Biochemist: How does a nanobody grip a surface where charged side chains sit right beside greasy ones? That is the problem on this DUF3892 domain-containing protein from Clostridiaceae.

The target sequence is: MKHTIVAVRKFHDGRIQSVKFKDGNVLDIDRAVDVAKAGLIDNVRVELDPTTGIEHLEPISPSGKHEKLQDFPVF

The starting nanobody is: QVQLQESGGGLVQPGGSLRLSCAASGSTSSILRTGWYRQDPGKGRELVALIYFNGNLKYAGSVKGRFTISRDNAKNTVYLEMSSLKPEDTAVYYCNAATRPTITDFYDFWGQGTQVTVSS

Computed backbone of the complex, before any changes:
């Protein structure tokens, strides 16, 4: 079953702490990256930062509605 | 509940090769990913390699190009082929399986560990 991210919670410094799915469930960012890597989140892709080696989530948007996960509504 | 059994560790010279195996048993249908972490005494566990149920892979930068993770679904077994081994690869290697029965439930299971020692 695929899931859709609709909102984010951030640390004080602006880094993503957790994500909220359309069904209201909440998941911390590291676990969300795992779930996305397994192909179970339909509105993000996993991107590798080549400088740090850290994987993160980028929105998938044909229209460019959200360029960064940081642009999602905050919950 | 998932049980993991590692095998294949040992002593090898620099430049040598080893293959680690991790056999999974129990409730394996909810496994999201399986792979290896490694640990030096007094340090935290470091990711080595992961294979996701959809076939996607992840490697630590320090092992990329030298280690290969693969899976045999018929045997519920994940393999780590290690080549070009270096003394800094010396560690206890732990198999890990992450399960996700639901989107909100996340459980980690660990094997007992297998020692890999790379020494001349």
């Amino acid at each position: 079953m695929k899931h859709t991210i609709v909102a984010v919670r951030k640390f004080h410094d602006g880094r993503i702490q957790s994500v909220k799915f359309k069904d209201g469930n909440v998941l911390d960012i590291d676990r969300a990256v795992d779930v996305a890597k397994a192909g179970l989140i339909d509105n993000v892709r996993v991107e590798l930062d080549p400088t740090t080696g850290i994987e993160h989530l980028e929105p998938i948007s044909p229209s460019g509605k959200h360029e960064k996960l940081q642009d999602f509504p905050v919950f | 509940q998932v049980q993991l059994q590692e095998s294949g560790g040992g002593l090898v010279q620099p430049g040598g090769s080893l293959r680690l195996s991790c056999a999974a048993s129990g409730s394996t249908s909810s496994i999201l990913r399986t792979g290896w972490y490694r640990q030096d005494p007094g340090k935290g566990r470091e990711l080595v390699a992961l294979i996701y149920f959809n076939g996607n892979l992840k490697y630590a930068g320090s092992v990329k190009g030298r280690f290969t993770i693969s899976r045999d679904n018929a045997k519920n077994t994940v393999y780590l082929e290690m080549s070009s081994l270096k003394p800094e690869d010396t560690a206890v290697y732990y198999c890990n399986a992450a399960t996700r029965p639901t989107i909100t439930d996340f459980y980690d299971f660990w094997g007992q560990g297998t020692q890999v020692t790379v020494s001349s």

Structural biologist: The structures are models, and every effect on binding is predicted by scoring them, not measured. Numbering runs sequentially along each chain, with no antibody scheme. The site centres on a target helix bearing Arg31, Asp34, Val35, Lys37 and Ala38. Each candidate is compared with the baseline, the best design so far.

Biochemist: What does lysine in place of the binder's Arg33 do?

Structural biologist: It ranks lower. This CDR1 residue keeps its salt bridge to target Asp34 but stops packing against it, perhaps for want of arginine's flat guanidinium group.

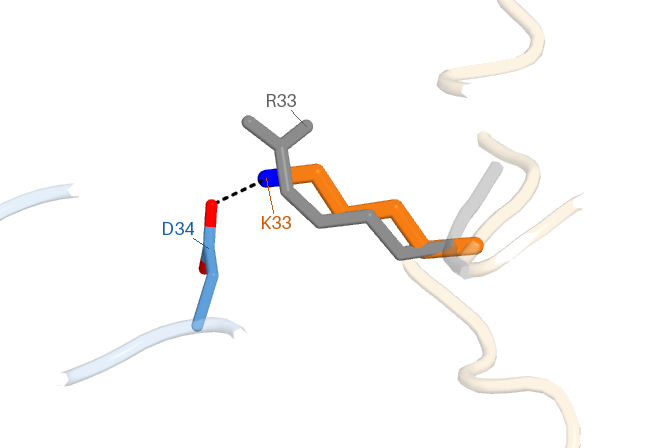
Lysine in place of Arg33 near Asp34, with the old side chain gray, the new one orange and target residues blue. These views use one predicted model apiece and draw its polar contacts as dashes; the discussion ignores those that don't recur across predictions.

Biochemist: And phenylalanine in place of Asn54, with serine in place of Thr104?

Structural biologist: Computed binding drops sharply. In CDR2, Asn54 hydrogen-bonds to the target backbone at Lys37 and Ala38, which phenylalanine's ring cannot do, while Thr104 in CDR3 rests on target Asn25. No reliable pose emerges, and the blame cannot be divided.

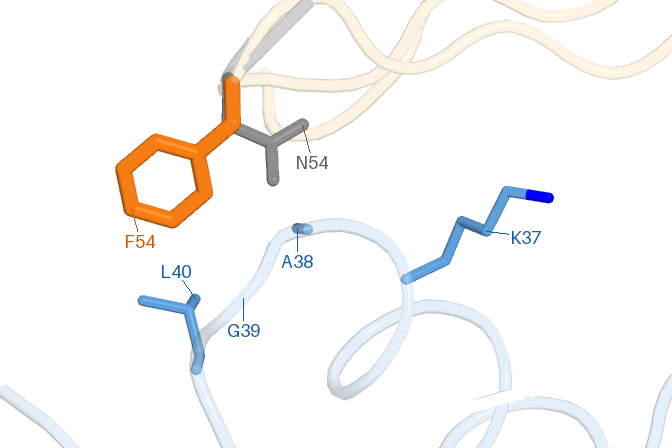
Phenylalanine in place of Asn54, overlaid on the earlier pose near target Lys37, Ala38, Gly39 and Leu40.

Biochemist: What about valine in place of Phe53 in CDR2?

Structural biologist: It ranks higher and joins the baseline. The phenylalanine has no consistent target contact and valine only grazes target Ala38, so the contacts leave the gain unexplained.

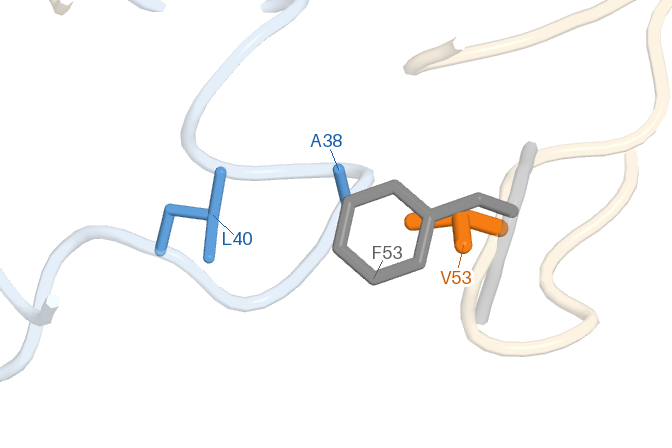
Valine in place of Phe53, with target Ala38 and Leu40.

Biochemist: Phenylalanine in place of Leu32 in CDR1?

Structural biologist: The calculation disfavors it. Both side chains lie against target Asp34 and Ala38. The rigid ring may fit less comfortably, though the contacts show no clear cause.

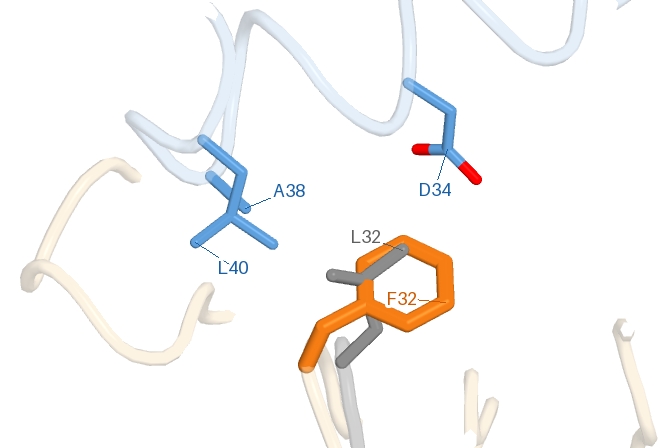
Phenylalanine in place of Leu32, with target Asp34, Ala38 and Leu40.

Biochemist: How does glutamine in place of Tyr52 fare?

Structural biologist: It is expected to be a much weaker binder. This CDR2 tyrosine hydrogen-bonds to target Asp34 and lies across Asp34, Lys37 and Ala38. Glutamine can hydrogen-bond but lacks the broad ring, which may be why no convincing complex appears.

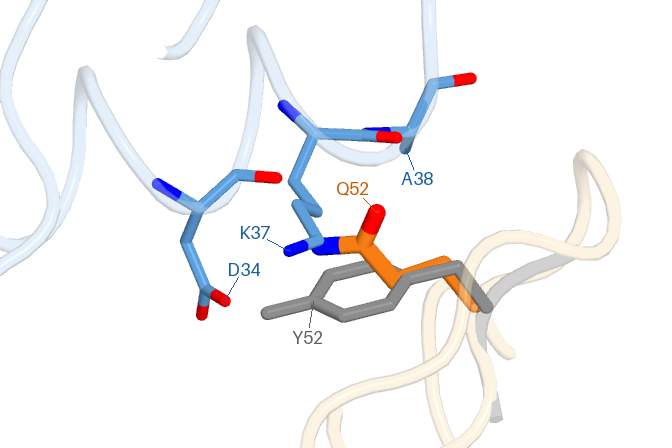
Glutamine in place of Tyr52, overlaid on the earlier pose near target Asp34, Lys37 and Ala38.

Biochemist: And lysine in place of Arg33, now with Val53 present?

Structural biologist: Computed binding goes down. Again the salt bridge to target Asp34 survives without the packing. CDR2 also loosens: Asn56 and Leu57 lose contacts with target Lys37, and Lys58 loses its salt bridge to target Glu55. Charge alone seems insufficient at position 33.

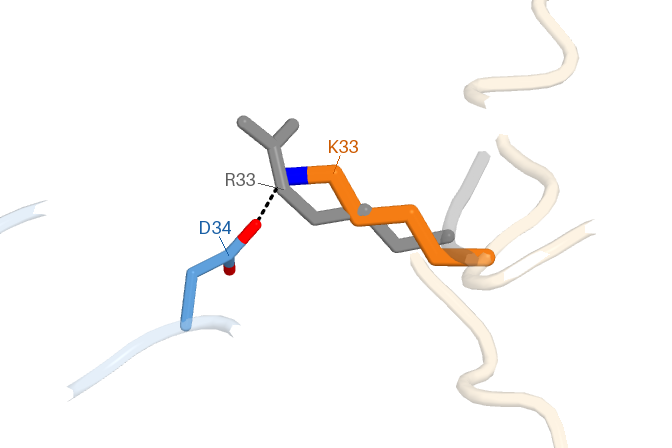
Lysine in place of Arg33, beside target Asp34.

Biochemist: What about leucine in place of Ala98 in CDR3?

Structural biologist: The calculation favors it, so the baseline now carries Val53 and Leu98. Alanine makes no lasting contact, whereas leucine reaches target Arg31 and Asp34. Charged side chains have hydrocarbon stems, and covering these plausibly helps. The binder's Leu32 also picks up target Val35, and its Thr104 target Leu27, though some packing elsewhere is lost.

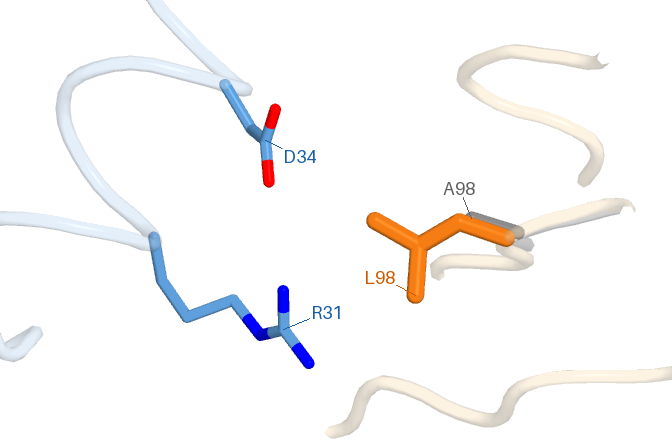
Leucine in place of Ala98, with target Arg31 and Asp34.

Biochemist: Isoleucine in place of Phe106, further along CDR3?

Structural biologist: That ranks far lower. The phenylalanine spans target Leu27, Arg31 and Val35, but isoleucine misses Val35. Nearby, the binder's Arg100 comes off Val35 and its Thr104 off Leu27, suggesting that the ring also supports the loop.

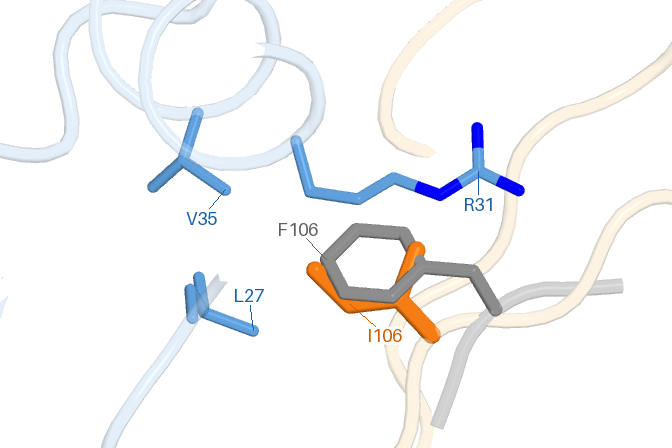
Isoleucine in place of Phe106, with target Leu27, Arg31 and Val35.

Biochemist: Asparagine in place of Tyr52?

Structural biologist: Computed binding falls steeply, with no dependable pose. Like glutamine, this amide probably cannot cover the target helix as the ring does.

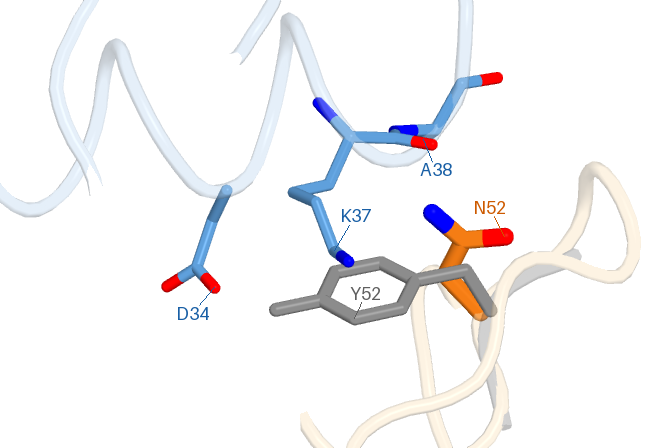
Asparagine in place of Tyr52, overlaid on the earlier pose near target Asp34, Lys37 and Ala38.

Biochemist: What happens with tryptophan in place of Asn54?

Structural biologist: It is strongly disfavored, and its placement is uncertain. Asparagine's small amide suits the exposed target backbone at Lys37 and Ala38, near the helix end. A bulky indole probably cannot reproduce that hydrogen bonding.

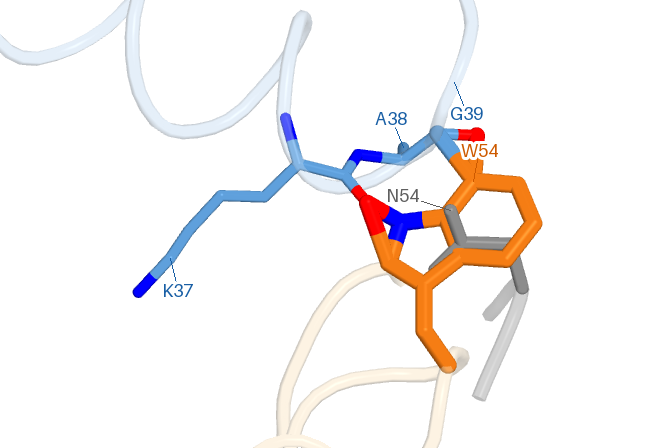
Tryptophan in place of Asn54, with target Lys37, Ala38 and Gly39.

Biochemist: Aspartate in place of Tyr52, together with histidine in place of Arg100?

Structural biologist: The pair ranks much lower and yields no trustworthy pose. Aspartate removes the ring and would bring negative charge near target Asp34. Arg100's hydrogen bond to target His3 and packing on Val35 are also at stake, so neither change is isolated.

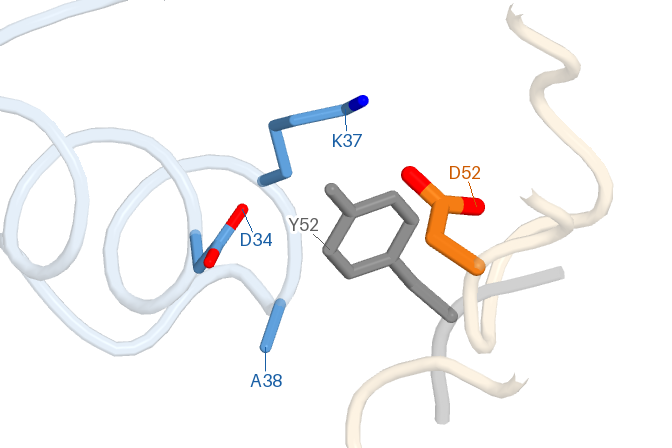
Aspartate in place of Tyr52, with target Asp34, Lys37 and Ala38.

Biochemist: Tyrosine in place of Leu98?

Structural biologist: The ranking hardly moves, and leucine stays. Tyrosine trades packing on target Arg31 and Asp34 for a hydrogen bond to Arg31. The binder's Asp108 loses its salt bridge to that arginine, but the binder's Arg33 is spared a close like charge. These effects may cancel.

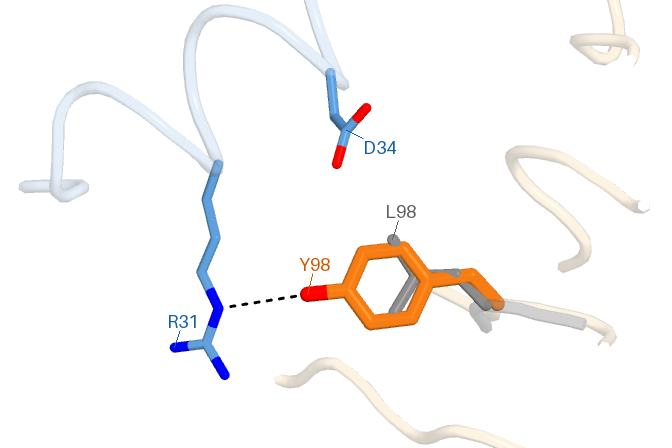
Tyrosine in place of Leu98, with target Arg31 and Asp34.

Biochemist: And glutamine in place of Arg100?

Structural biologist: Computed binding is about level, so the baseline stands. Glutamine gives up the hydrogen bond to target His3 and only brushes target Val35 and Leu40. Arginine's charge and contacts appear dispensable here.

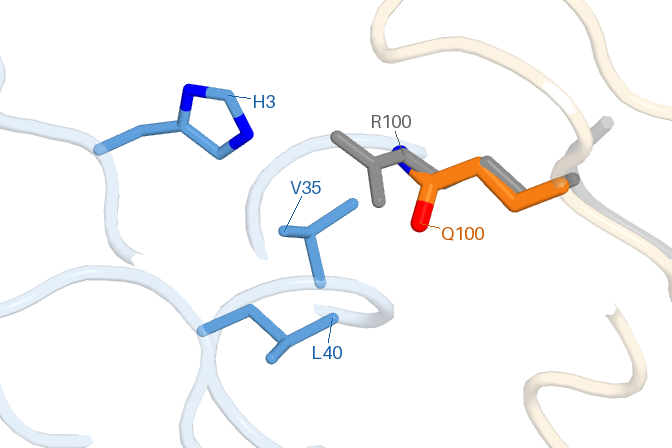
Glutamine in place of Arg100, with target His3, Val35 and Leu40.

Biochemist: What about leucine in place of Phe106?

Structural biologist: A far weaker binder is expected. Like isoleucine, it keeps target Leu27 and Arg31 but misses Val35, and the same neighbouring CDR3 contacts vanish. Being hydrophobic is apparently not enough.

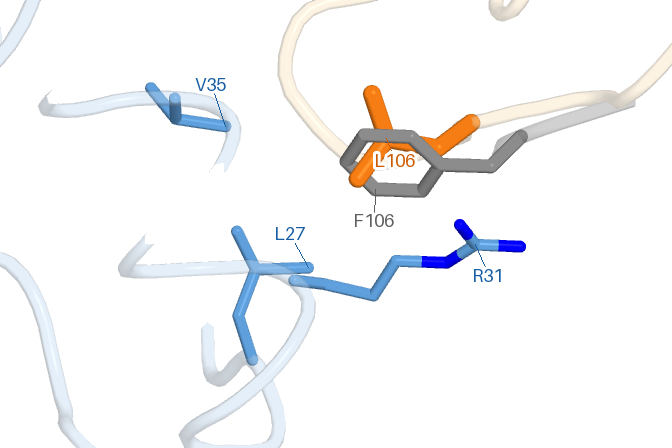
Leucine in place of Phe106, with target Leu27, Arg31 and Val35.

Biochemist: Then tyrosine in place of Phe106?

Structural biologist: Computed binding goes down a long way. Despite its ring, tyrosine also loses target Val35, while the binder's Arg100 lets go of target His3 and its Thr104 of target Leu27. The hydroxyl may be hard to accommodate, so this spot seems to need phenylalanine's particular shape and nonpolar edge.

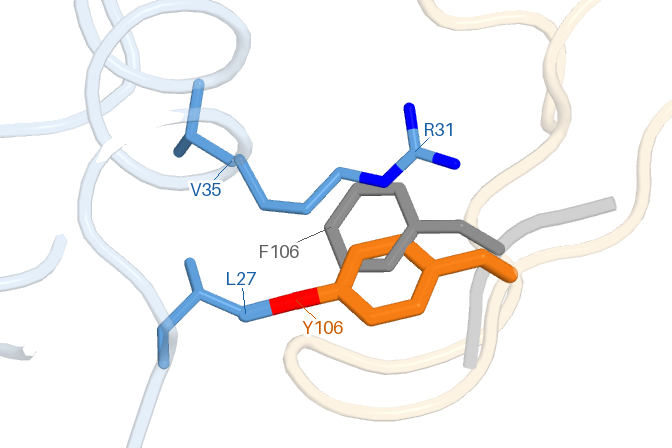
Tyrosine in place of Phe106, with target Leu27, Arg31 and Val35.

Biochemist: How about phenylalanine in place of Tyr52?

Structural biologist: It ranks about the same, and tyrosine is kept. The hydrogen bond to target Asp34 goes, but the packing on Asp34, Lys37 and Ala38 remains. Set beside the amides, this suggests the ring matters more than the hydroxyl.

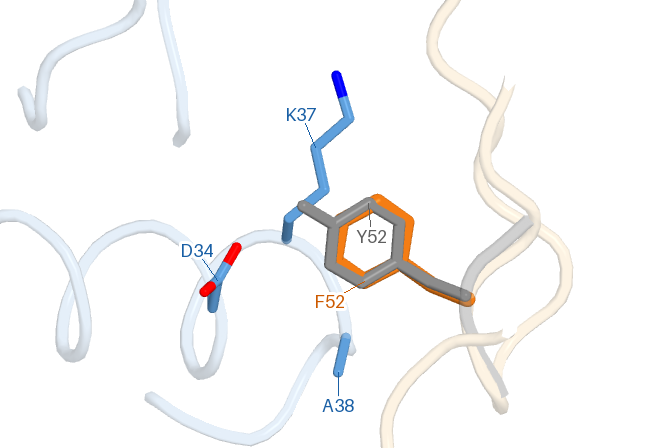
Phenylalanine in place of Tyr52, with target Asp34, Lys37 and Ala38.

Biochemist: Phenylalanine in place of Leu32, plus aspartate in place of Asn54?

Structural biologist: The calculation heavily disfavors them and finds no credible pose. Phe32 is already unfavorable alone in an earlier baseline, and aspartate cannot donate asparagine's side-chain hydrogen bonds to the target backbone. Both could contribute.

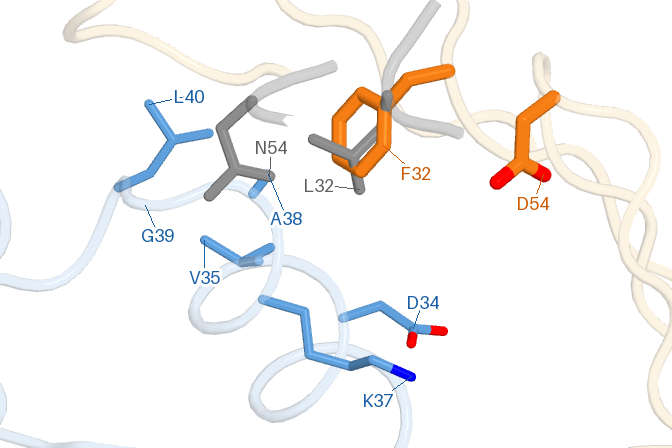
Phenylalanine in place of Leu32 and aspartate in place of Asn54, with target Asp34, Val35, Lys37, Ala38, Gly39 and Leu40.

Biochemist: Valine in place of Leu32, with glycine in place of Tyr52?

Structural biologist: This candidate ranks far below the baseline, without a well-defined complex. Valine shortens a side chain resting on target Asp34, Val35 and Ala38, and glycine removes the ring altogether. Losing the ring could suffice, so valine's own effect is unknown.

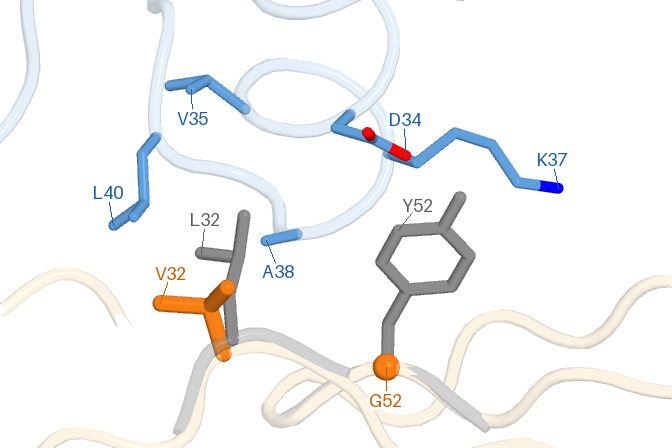
Valine in place of Leu32 and glycine in place of Tyr52, overlaid on the earlier pose near target Asp34, Val35, Lys37, Ala38 and Leu40.

Biochemist: And methionine in place of Arg100, with phenylalanine in place of Thr104?

Structural biologist: Computed binding goes up, and both changes enter the baseline. Threonine touches target Asn25 and Leu27, whereas phenylalanine also reaches target His3, Phe21 and Val35. Methionine gives up arginine's contacts and just skims target Leu40. Filling that largely nonpolar patch is a plausible explanation, but neither change appears alone, so neither can take the credit.

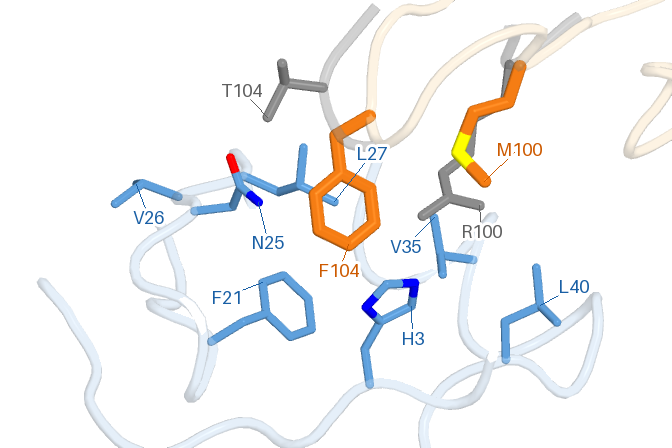
Phenylalanine in place of Thr104 and methionine in place of Arg100, with target His3, Phe21, Asn25, Val26, Leu27, Val35 and Leu40.

Biochemist: Which design comes out best overall?

Structural biologist: That one, carrying Val53, Leu98, Met100 and Phe104. It ranks far above the start, and its interface is modelled with confidence.

Its sequence is: QVQLQESGGGLVQPGGSLRLSCAASGSTSSILRTGWYRQDPGKGRELVALIYVNGNLKYAGSVKGRFTISRDNAKNTVYLEMSSLKPEDTAVYYCNALTMPTIFDFYDFWGQGTQVTVSS

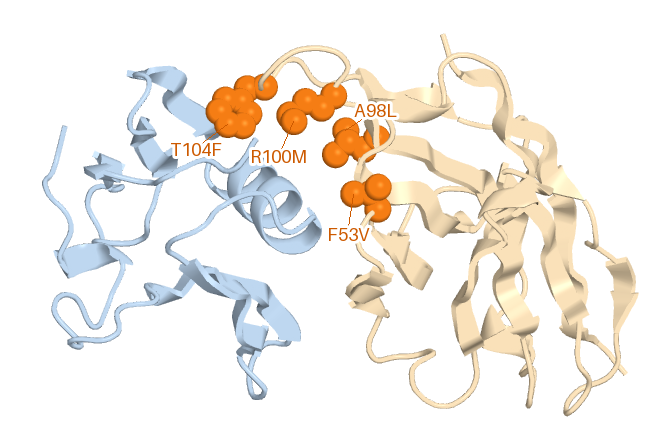
The final complex, with the target pale blue, the binder pale orange and side chains that differ from the start as orange spheres.

Biochemist: So what does this target want from a binder?

Structural biologist: The predictions favor covering its helix with well-fitted side chains, backed by a few polar contacts. On the binder, that means an aromatic ring at 52, arginine at 33 against target Asp34, and asparagine at 54 for the target backbone. CDR3 does best with phenylalanine at 106 across target Leu27, Arg31 and Val35, and leucine or tyrosine at 98 reaching Arg31. Valine at 53 is favored, as is phenylalanine at 104 paired with methionine at 100, a position that needs no charge.

The calculations argue against lysine at 33, phenylalanine at 32, losing the ring at 52, bulky aromatics at 54, and even close substitutes for phenylalanine at 106.